User: The site on the XisI protein from Bacteroidota mixes aromatic and other nonpolar side chains with acidic ones, largely on loops and a helical stretch. How can an antibody Fv cover the greasy parts while satisfying the polar groups beside them?

Target: METVTEKTSRHQRIIVDYLKERSAIKHANLPDCENMLVADTENHHYQLLTTGWAPDRFIHSITFHLDIAPDGKIWIRANWTDTDIAQKLVERGVAKSDIVLGFYPDYMREESEYAVC

Starting Fv: VH: DVQLQESGPSLVKPSQTLSLTCSVTGDSVTNIGISWIRKFPGNRLEYMGYVSKKGKTHYNPSLKSRISITRDTSKNQYYLDLNSVTTEDTATYYCANLLGEYWGQGTLVTVSA VL: DIVLTQSPATLSVTPGNSVSLSCRASQSVGQFLHWYQQKSHESPRLLIKFANMRESGIPSRFSGSGSGTDFTLSINSVETEDFGMYFCQQVLQKNQTFGGGTKLEIK

In silico complex, binder last:
Amino acid sequence: METVTEKTSRHQRIIVDYLKERSAIKHANLPDCENMLVADTENHHYQLLTTGWAPDRFIHSITFHLDIAPDGKIWIRANWTDTDIAQKLVERGVAKSDIVLGFYPDYMREESEYAVC
Amino acid sequence: DVQLQESGPSLVKPSQTLSLTCSVTGDSVTNIGISWIRKFPGNRLEYMGYVSKKGKTHYNPSLKSRISITRDTSKNQYYLDLNSVTTEDTATYYCANLLGEYWGQGTLVTVSA
Amino acid sequence: DIVLTQSPATLSVTPGNSVSLSCRASQSVGQFLHWYQQKSHESPRLLIKFANMRESGIPSRFSGSGSGTDFTLSINSVETEDFGMYFCQQVLQKNQTFGGGTKLEIK
Repeated sequence: METVTEKTSRHQRIIVDYLKERSAIKHANLPDCENMLVADTENHHYQLLTTGWAPDRFIHSITFHLDIAPDGKIWIRANWTDTDIAQKLVERGVAKSDIVLGFYPDYMREESEYAVC
Repeated sequence: DVQLQESGPSLVKPSQTLSLTCSVTGDSVTNIGISWIRKFPGNRLEYMGYVSKKGKTHYNPSLKSRISITRDTSKNQYYLDLNSVTTEDTATYYCANLLGEYWGQGTLVTVSA
Repeated sequence: DIVLTQSPATLSVTPGNSVSLSCRASQSVGQFLHWYQQKSHESPRLLIKFANMRESGIPSRFSGSGSGTDFTLSINSVETEDFGMYFCQQVLQKNQTFGGGTKLEIK
């Protein structure tokens, strides 16, 4: 049986690896933007930040925000990308019961195959 | 994969009750939340209401208690009853899971004397 | 009720060109807006959930953007199979509502 500490460490590695892979993606239409992983590994807050000049404006935005809760579950707090990150986490070995779609309205969150809380 | 299919009468007389069934099939699918949506002539969509996986219901206030959404989870069947219909209830009726991922093919119901 | 206003009502495009479809909400719905495609004689197909997330199996030429009251569905390099109706839906409230639709047709 996996302990909460072991689960948290495994989830952290998955999140960090995914966000690092995502940060390395260069978009041809955004050559002057950077993607940055911002990780608070002590309190378990993980963000991917995009910042820089696009052709017509300055961009400074958090594209993903994930937390790991004290019980080891991953909370998706924000996703401003075209990617369903919950599905990506499942592909990388996170159980659906360990993912909470934190940005869903309550009545919809209960309908997913992911955890409610 | 999840599959949804609506069934019921295609013609209903004014003042009667329109009753439809949504049958849900597929691997690993039991007890899901179901919405009913209708599409009027002219392509206007109206959300009618839902029953959640926990059996809670919500109805569009514009239907003014004419609507009832119920279920039989042992049969994976979900039911729409719309009372006191008029010709303005003529539409294609769809069931969908509450998240909008899976839709039935729709069934046209005409309300006519 | 939250009213969703889609514009234009009809959009004519030559295949290969790109288009943007607008959905405006009467009050903020945050990120809680879905986009559907409905072709003739078919059921609605979920394209974009929560303003920006592409549903599994949807081609990458479809993208969504916006938040609050102003939302856009973009289709890069329209293909012949893309012609049909497009609807937005707010899911912030249990009393969900749809936009009036945009018909995408061949020019």

Advisor: Burying nonpolar surface generally helps, while taking water from a polar group is costly unless it finds a new partner. Every structure here is modeled, and every statement about binding is a prediction drawn from those models, with nothing measured. Binder residues carry VH or VL, other residues belong to the target, and numbering is sequential along each chain. Each candidate is made from, and compared with, the best design so far, called the reference.

User: What happens with VL M53Y/V91Y?

Advisor: The candidate ranks lower, so the starting design remains the reference. VL M53 lies against N79 and F103, whereas its replacement meets D82 and hydrogen-bonds to the T83 backbone. VL Y91 retains the valine's contacts with Y107 and M108 and adds Y104 and P105, but VH L98 loses Y107 and M108. The rings may disturb the neighboring fit, though their effects cannot be separated.

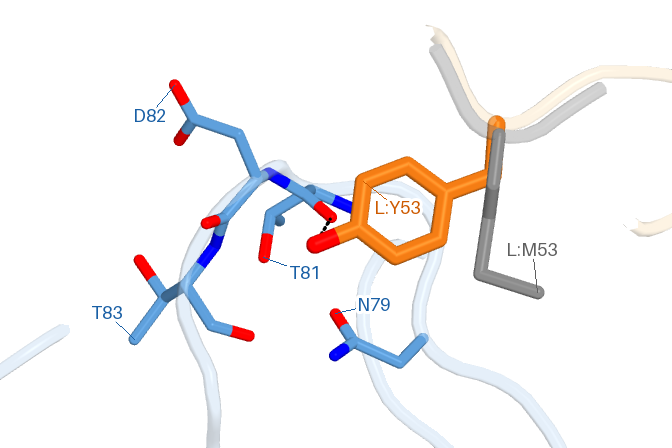
VL M53Y near N79, T81, D82 and T83, with the old binder laid onto the new pose, the old side chain gray, the new one orange and target residues blue. The close-ups each come from a single predicted structure, whose polar contacts are dashed; a bond that most other predictions lack is treated as absent in the text.

User: And VH G33K with VL N52H?

Advisor: This is expected to be a weaker binder and is set aside. VH G33 hydrogen-bonds to E111 through its backbone. The lysine rests against E111 without that bond or a salt bridge, and VH L99 loses E111 too. VL H52 touches W80 as the asparagine does. The disturbance around E111 is a plausible cause, but neither mutation is isolated.

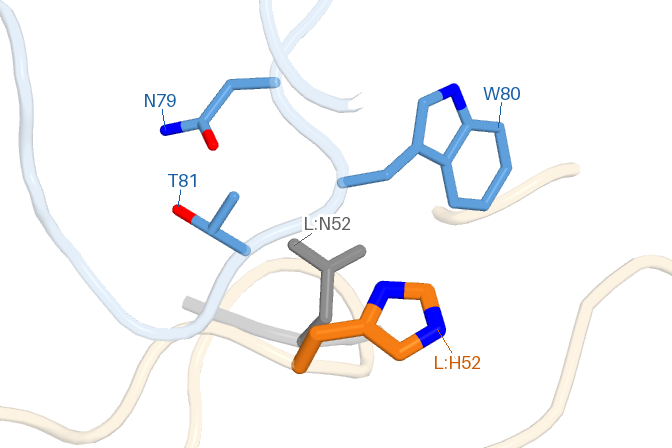
VL N52H beside N79, W80 and T81.

User: How does VH L98I fare?

Advisor: It ranks higher and becomes the reference. In CDR-H3, leucine touches Y107, M108 and E111, while isoleucine keeps Y107 and E111. Elsewhere, VH K56 gains a salt bridge to E110 and VL Q93 loses its backbone hydrogen bond to Y107. Isoleucine branches closer to the backbone and may fit this helix better, although the contacts alone do not establish why.

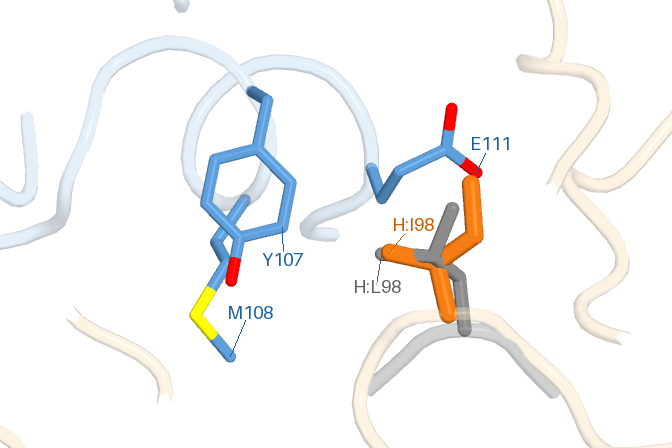
VH L98I with Y107, M108 and E111.

User: What about VL Q31Y?

Advisor: A weaker binder is expected, so glutamine stays. This CDR-L1 residue lies against W80 and hydrogen-bonds to the N79 backbone. Tyrosine preserves only the W80 contact. Gains elsewhere, including VL F50 against P105 and VL N52 against W80, apparently fail to make up for the lost bond.

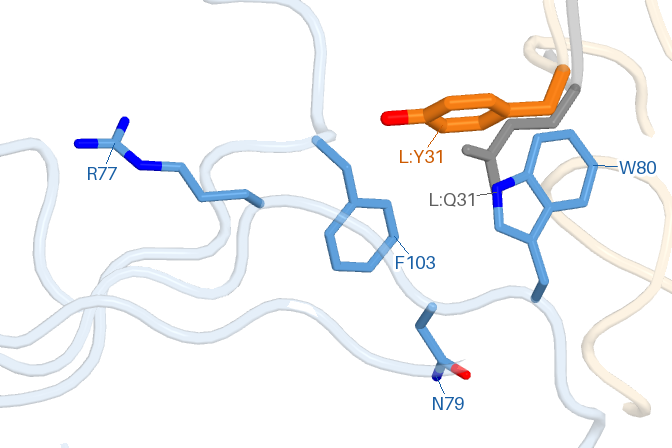
VL Q31Y among R77, N79, W80 and F103.

User: What does VH S52Q/K54R do?

Advisor: It ranks about the same, and the reference is unchanged. The original CDR-H2 residues only graze E111 and E110, respectively. VH Q52 hydrogen-bonds to E110 and the Y107 backbone, and VH R54 forms a salt bridge with E110. However, VH K56 loses its own bridge to E110, so the candidate may largely be exchanging one partner for another.

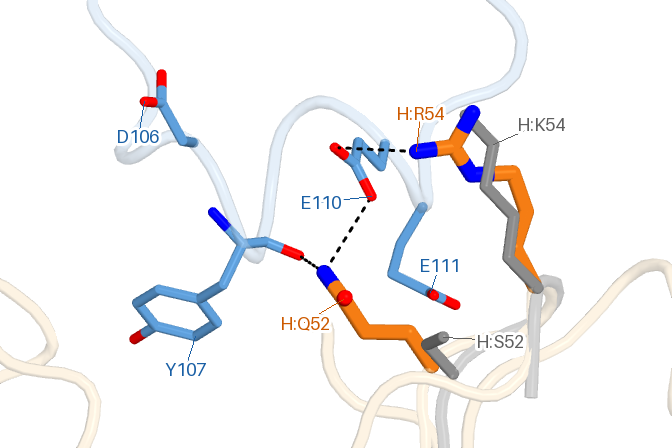
VH S52Q/K54R alongside D106, Y107, E110 and E111.

User: And VL M53N/V91S?

Advisor: The pair ranks lower and is dropped. In the current reference VL M53 rests on D82, while asparagine only brushes that loop. VL S91 keeps the valine's backbone hydrogen bond to Y107 and its contact with M108. Both mutations replace nonpolar side chains with smaller polar ones, which may cost more in burial than is recovered by new backbone bonds from VL R54 and VL Q93.

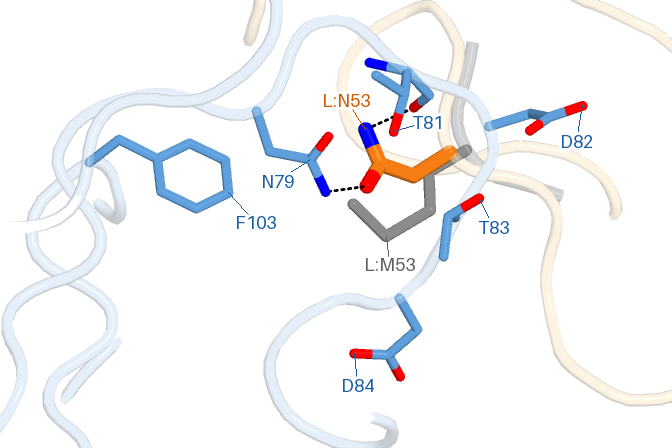
VL M53N near N79, T81, D82, T83, D84 and F103.

User: How about VL M53I?

Advisor: This is expected to be a stronger binder, and it joins VH L98I in the reference. Where methionine meets D82, isoleucine in CDR-L2 sits against N79, D84 and F103. Nearby, VL K49 gains a salt bridge to D84, VL F50 reaches P105, and VL N52 hydrogen-bonds to the N79 backbone, although the VH K56 bridge to E110 is lost. The branched hydrocarbon seems to seat the loop so that its neighbors also engage.

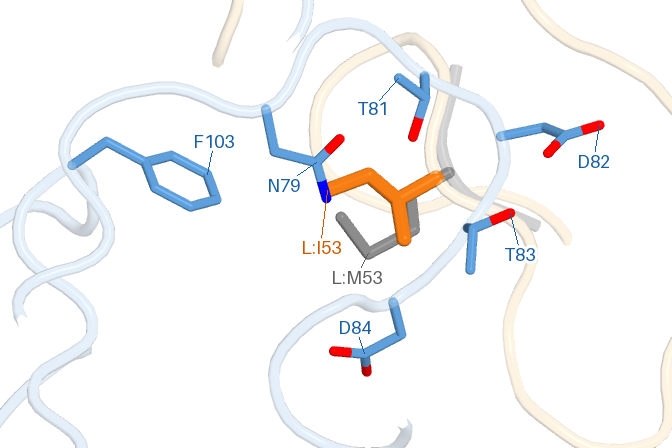
VL M53I near N79, D82, D84 and F103.

User: What is the result for VH I98D?

Advisor: It ranks far lower and is not kept. Isoleucine lies against Y107 and E111, but aspartate finds no lasting contact. The pose shifts, and despite some new CDR-H2 bonds, VH G33 loses its bond to E111 and VH Y50 leaves Y107. Removing nonpolar surface while placing a negative charge near a glutamate probably accounts for this.

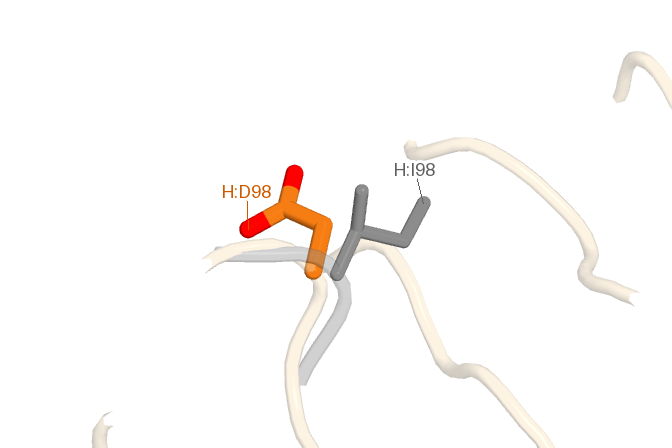
VH I98D, with the old binder laid onto the new pose and no target residue close enough to draw.

User: What does VL Q31Y do in this reference?

Advisor: Here it is expected to be a far weaker binder, and glutamine again stays. Both side chains touch W80 and F103, but tyrosine lacks the hydrogen bond to the N79 backbone, and VL N52 no longer rests against T81. Losing the same bond in both backgrounds suggests that the amide matters more than another ring beside these aromatics.

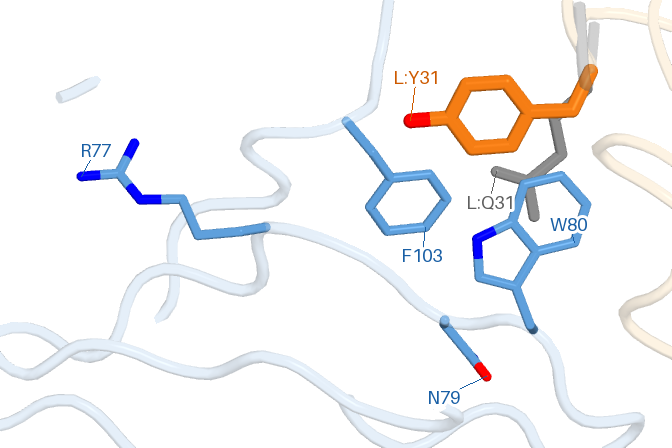
VL Q31Y with R77, N79, W80 and F103.

User: And VH I98K?

Advisor: Lysine ranks far lower, leaving isoleucine in place. It keeps contact with E111, forms a salt bridge to it and hydrogen-bonds to the Y107 backbone. Yet isoleucine's packing against Y107 disappears, and VL Q31 loses F103. With either charge faring badly, this position appears to need nonpolar contact, and a salt bridge may not repay the cost of dehydrating the lysine.

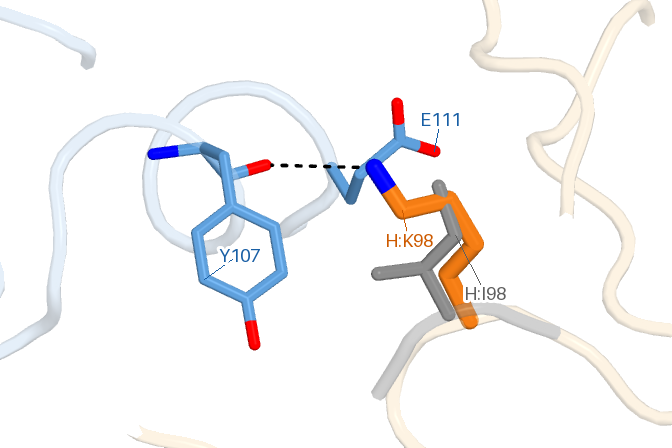
VH I98K beside Y107 and E111.

User: What happens with VH G33W?

Advisor: The candidate ranks lower, so glycine is retained in CDR-H1. Tryptophan spreads over Y107, M108 and E111 but gives up the backbone bond to E111. The pose moves, and VH K53 loses contacts with E110 and E111 while its neighbors gain some. As with lysine here, a large side chain may prevent the close backbone approach that glycine allows.

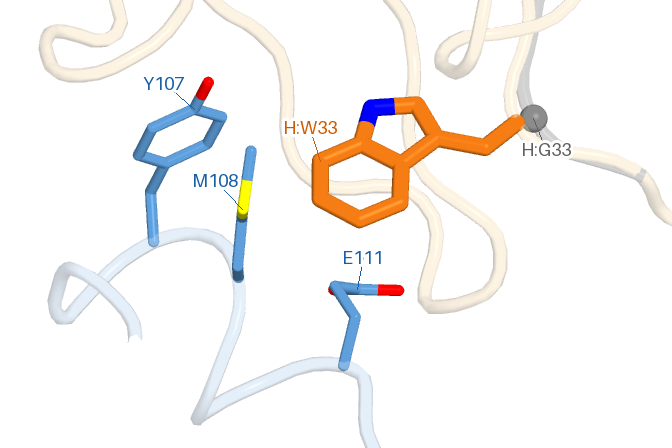
VH G33W with Y107, M108 and E111, the old binder laid onto the new pose.

User: How does VH L99G compare?

Advisor: A far weaker binder is expected, and the reference stands. This CDR-H3 leucine covers M108, E111 and S112, whereas glycine scarcely reaches M108. VH K53 also stops resting on E110, and VL Q31 loses its bond to N79. Deleting the side chain probably leaves a gap and may loosen the loop.

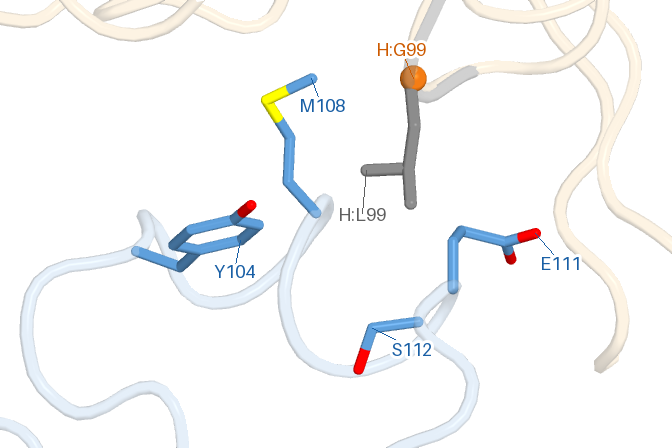
VH L99G near Y104, M108, E111 and S112.

User: What about VL I53V?

Advisor: It ranks far lower, so isoleucine stays. Valine still touches D84 but loses N79 and F103. Both residues are nonpolar and branch at the same point, differing by a single methylene group. That suggests reach is important here, and branching alone is insufficient.

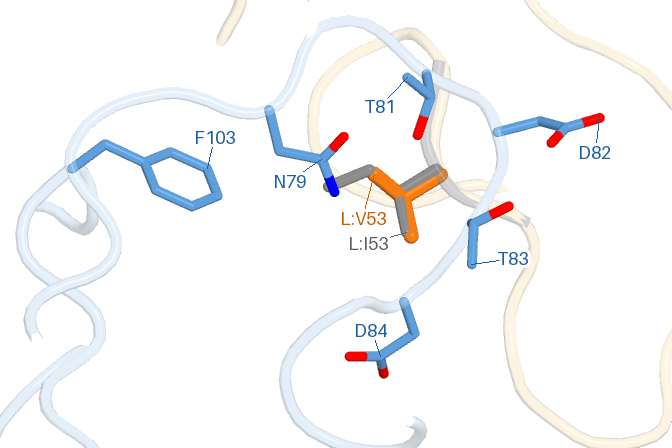
VL I53V near N79, D82, D84 and F103.

User: And VL N52G/V91F?

Advisor: This pair is expected to be a weaker binder and is not carried forward. VL N52 contacts W80 and T81 and hydrogen-bonds to the N79 and T81 backbones, while glycine merely skims the loop. In CDR-L3, VL F91 adds P105 to the valine's contacts, but VL F50 loses M108 and VL Q31 loses F103. Lost hydrogen bonds, crowding by the ring, or both could be responsible.

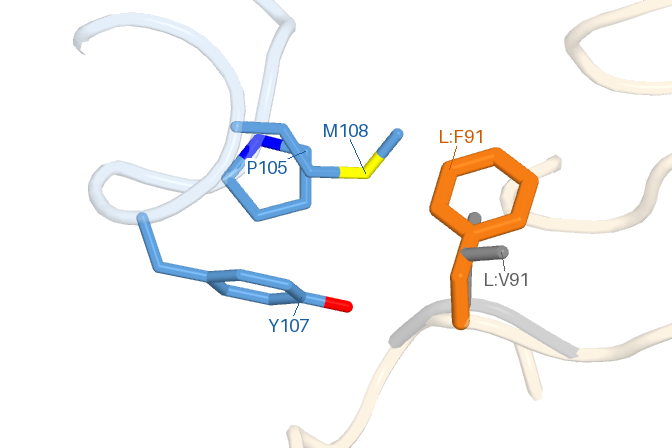
VL V91F with P105, Y107 and M108.

User: What does VL F32S/N52T give?

Advisor: It ranks higher, and both mutations enter the reference. VL F32 rests against P105, which serine hardly reaches. VL T52 keeps the W80 contact and the bond to the T81 backbone, but lacks the asparagine's bond to N79. The contacts do not explain the gain, and neither mutation can be credited alone.

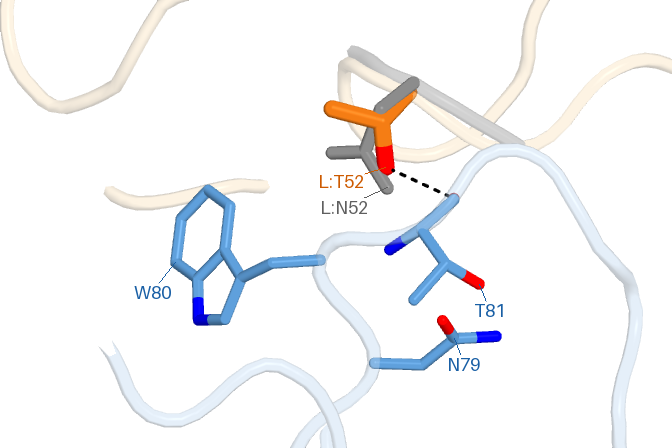
VL N52T beside N79, W80 and T81.

User: How about VL V29I?

Advisor: The ranking is essentially unchanged, and valine stays. Neither side chain at this CDR-L1 position makes sustained contact with the target, so the added bulk presumably has little effect on the interface.

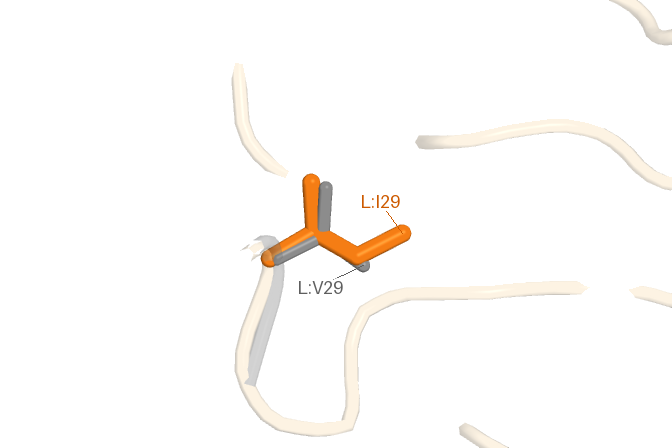
VL V29I, with no target residue close enough to draw.

User: What happens with VL R54Y?

Advisor: It is expected to be a weaker binder, so arginine remains. Both residues form a backbone-to-backbone hydrogen bond with D82, but tyrosine replaces the salt bridge to D82 with simple contact. VL T52 also loses W80. Charge pairing seems useful at this part of CDR-L2.

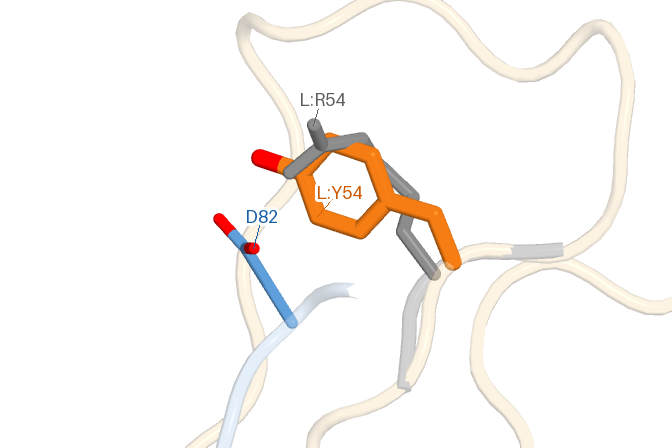
VL R54Y beside D82.

User: And VL F50Y/K94R?

Advisor: The candidate ranks about level with the reference and is not adopted. VL Y50 keeps the phenylalanine's contacts with F103, Y104 and P105 but loses M108. VL R94 lies against Y107 as lysine does and adds a salt bridge to D106. The changes may offset each other, or each may matter little.

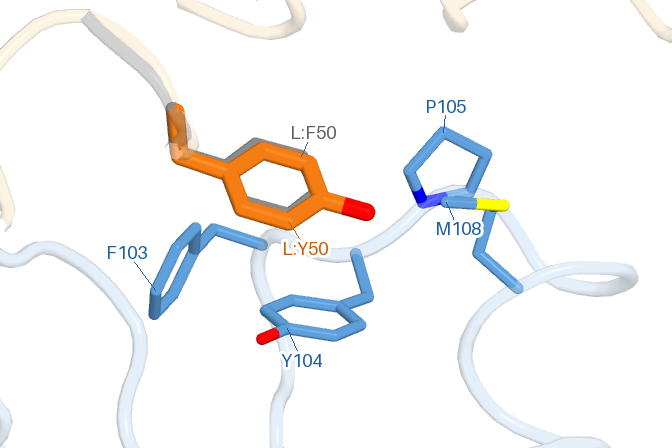
VL F50Y among F103, Y104, P105 and M108.

User: Which design is best overall?

Advisor: The reference carrying VH L98I and VL F32S/N52T/M53I. It ranks far higher than the start, and its interface is predicted with confidence.

Final Fv: VH: DVQLQESGPSLVKPSQTLSLTCSVTGDSVTNIGISWIRKFPGNRLEYMGYVSKKGKTHYNPSLKSRISITRDTSKNQYYLDLNSVTTEDTATYYCANILGEYWGQGTLVTVSA VL: DIVLTQSPATLSVTPGNSVSLSCRASQSVGQSLHWYQQKSHESPRLLIKFATIRESGIPSRFSGSGSGTDFTLSINSVETEDFGMYFCQQVLQKNQTFGGGTKLEIK

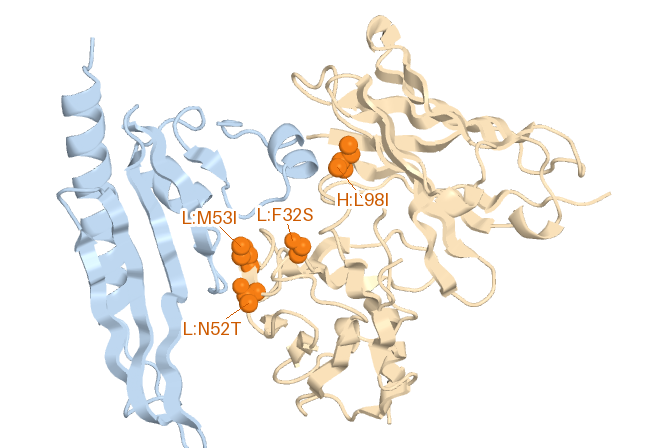
The whole final complex, with the target pale blue, the binder pale orange and side chains that differ from the start as orange spheres.

User: What does this target want from a binder?

Advisor: At the helix bearing Y107, M108 and E111, the predictions favor aliphatic side chains, VH I98 and VH L99, with VH G33 leaving room for a backbone bond to E111. VH Y50 and CDR-L3, including VL V91, also engage Y107, while the ring of VL F50 spans F103, Y104, P105 and M108.

Along N79 to D84, they favor the reach of VL I53 amid polar partners: VL Q31 and VL T52 hydrogen-bond to the target backbone, and VL R54 and VL K49 pair with D82 and D84.

They disfavor charge at VH 98, bulk at VH 33, shortening VH L99 or VL I53, and tyrosine in place of VL Q31 or VL R54. Replacements for VL V91 appear only in lower-ranking pairs, so the case for valine is less certain. Overall, the predictions favor closely fitting nonpolar side chains that leave the neighboring backbone hydrogen bonds to N79 through D82 and at E111 largely in place.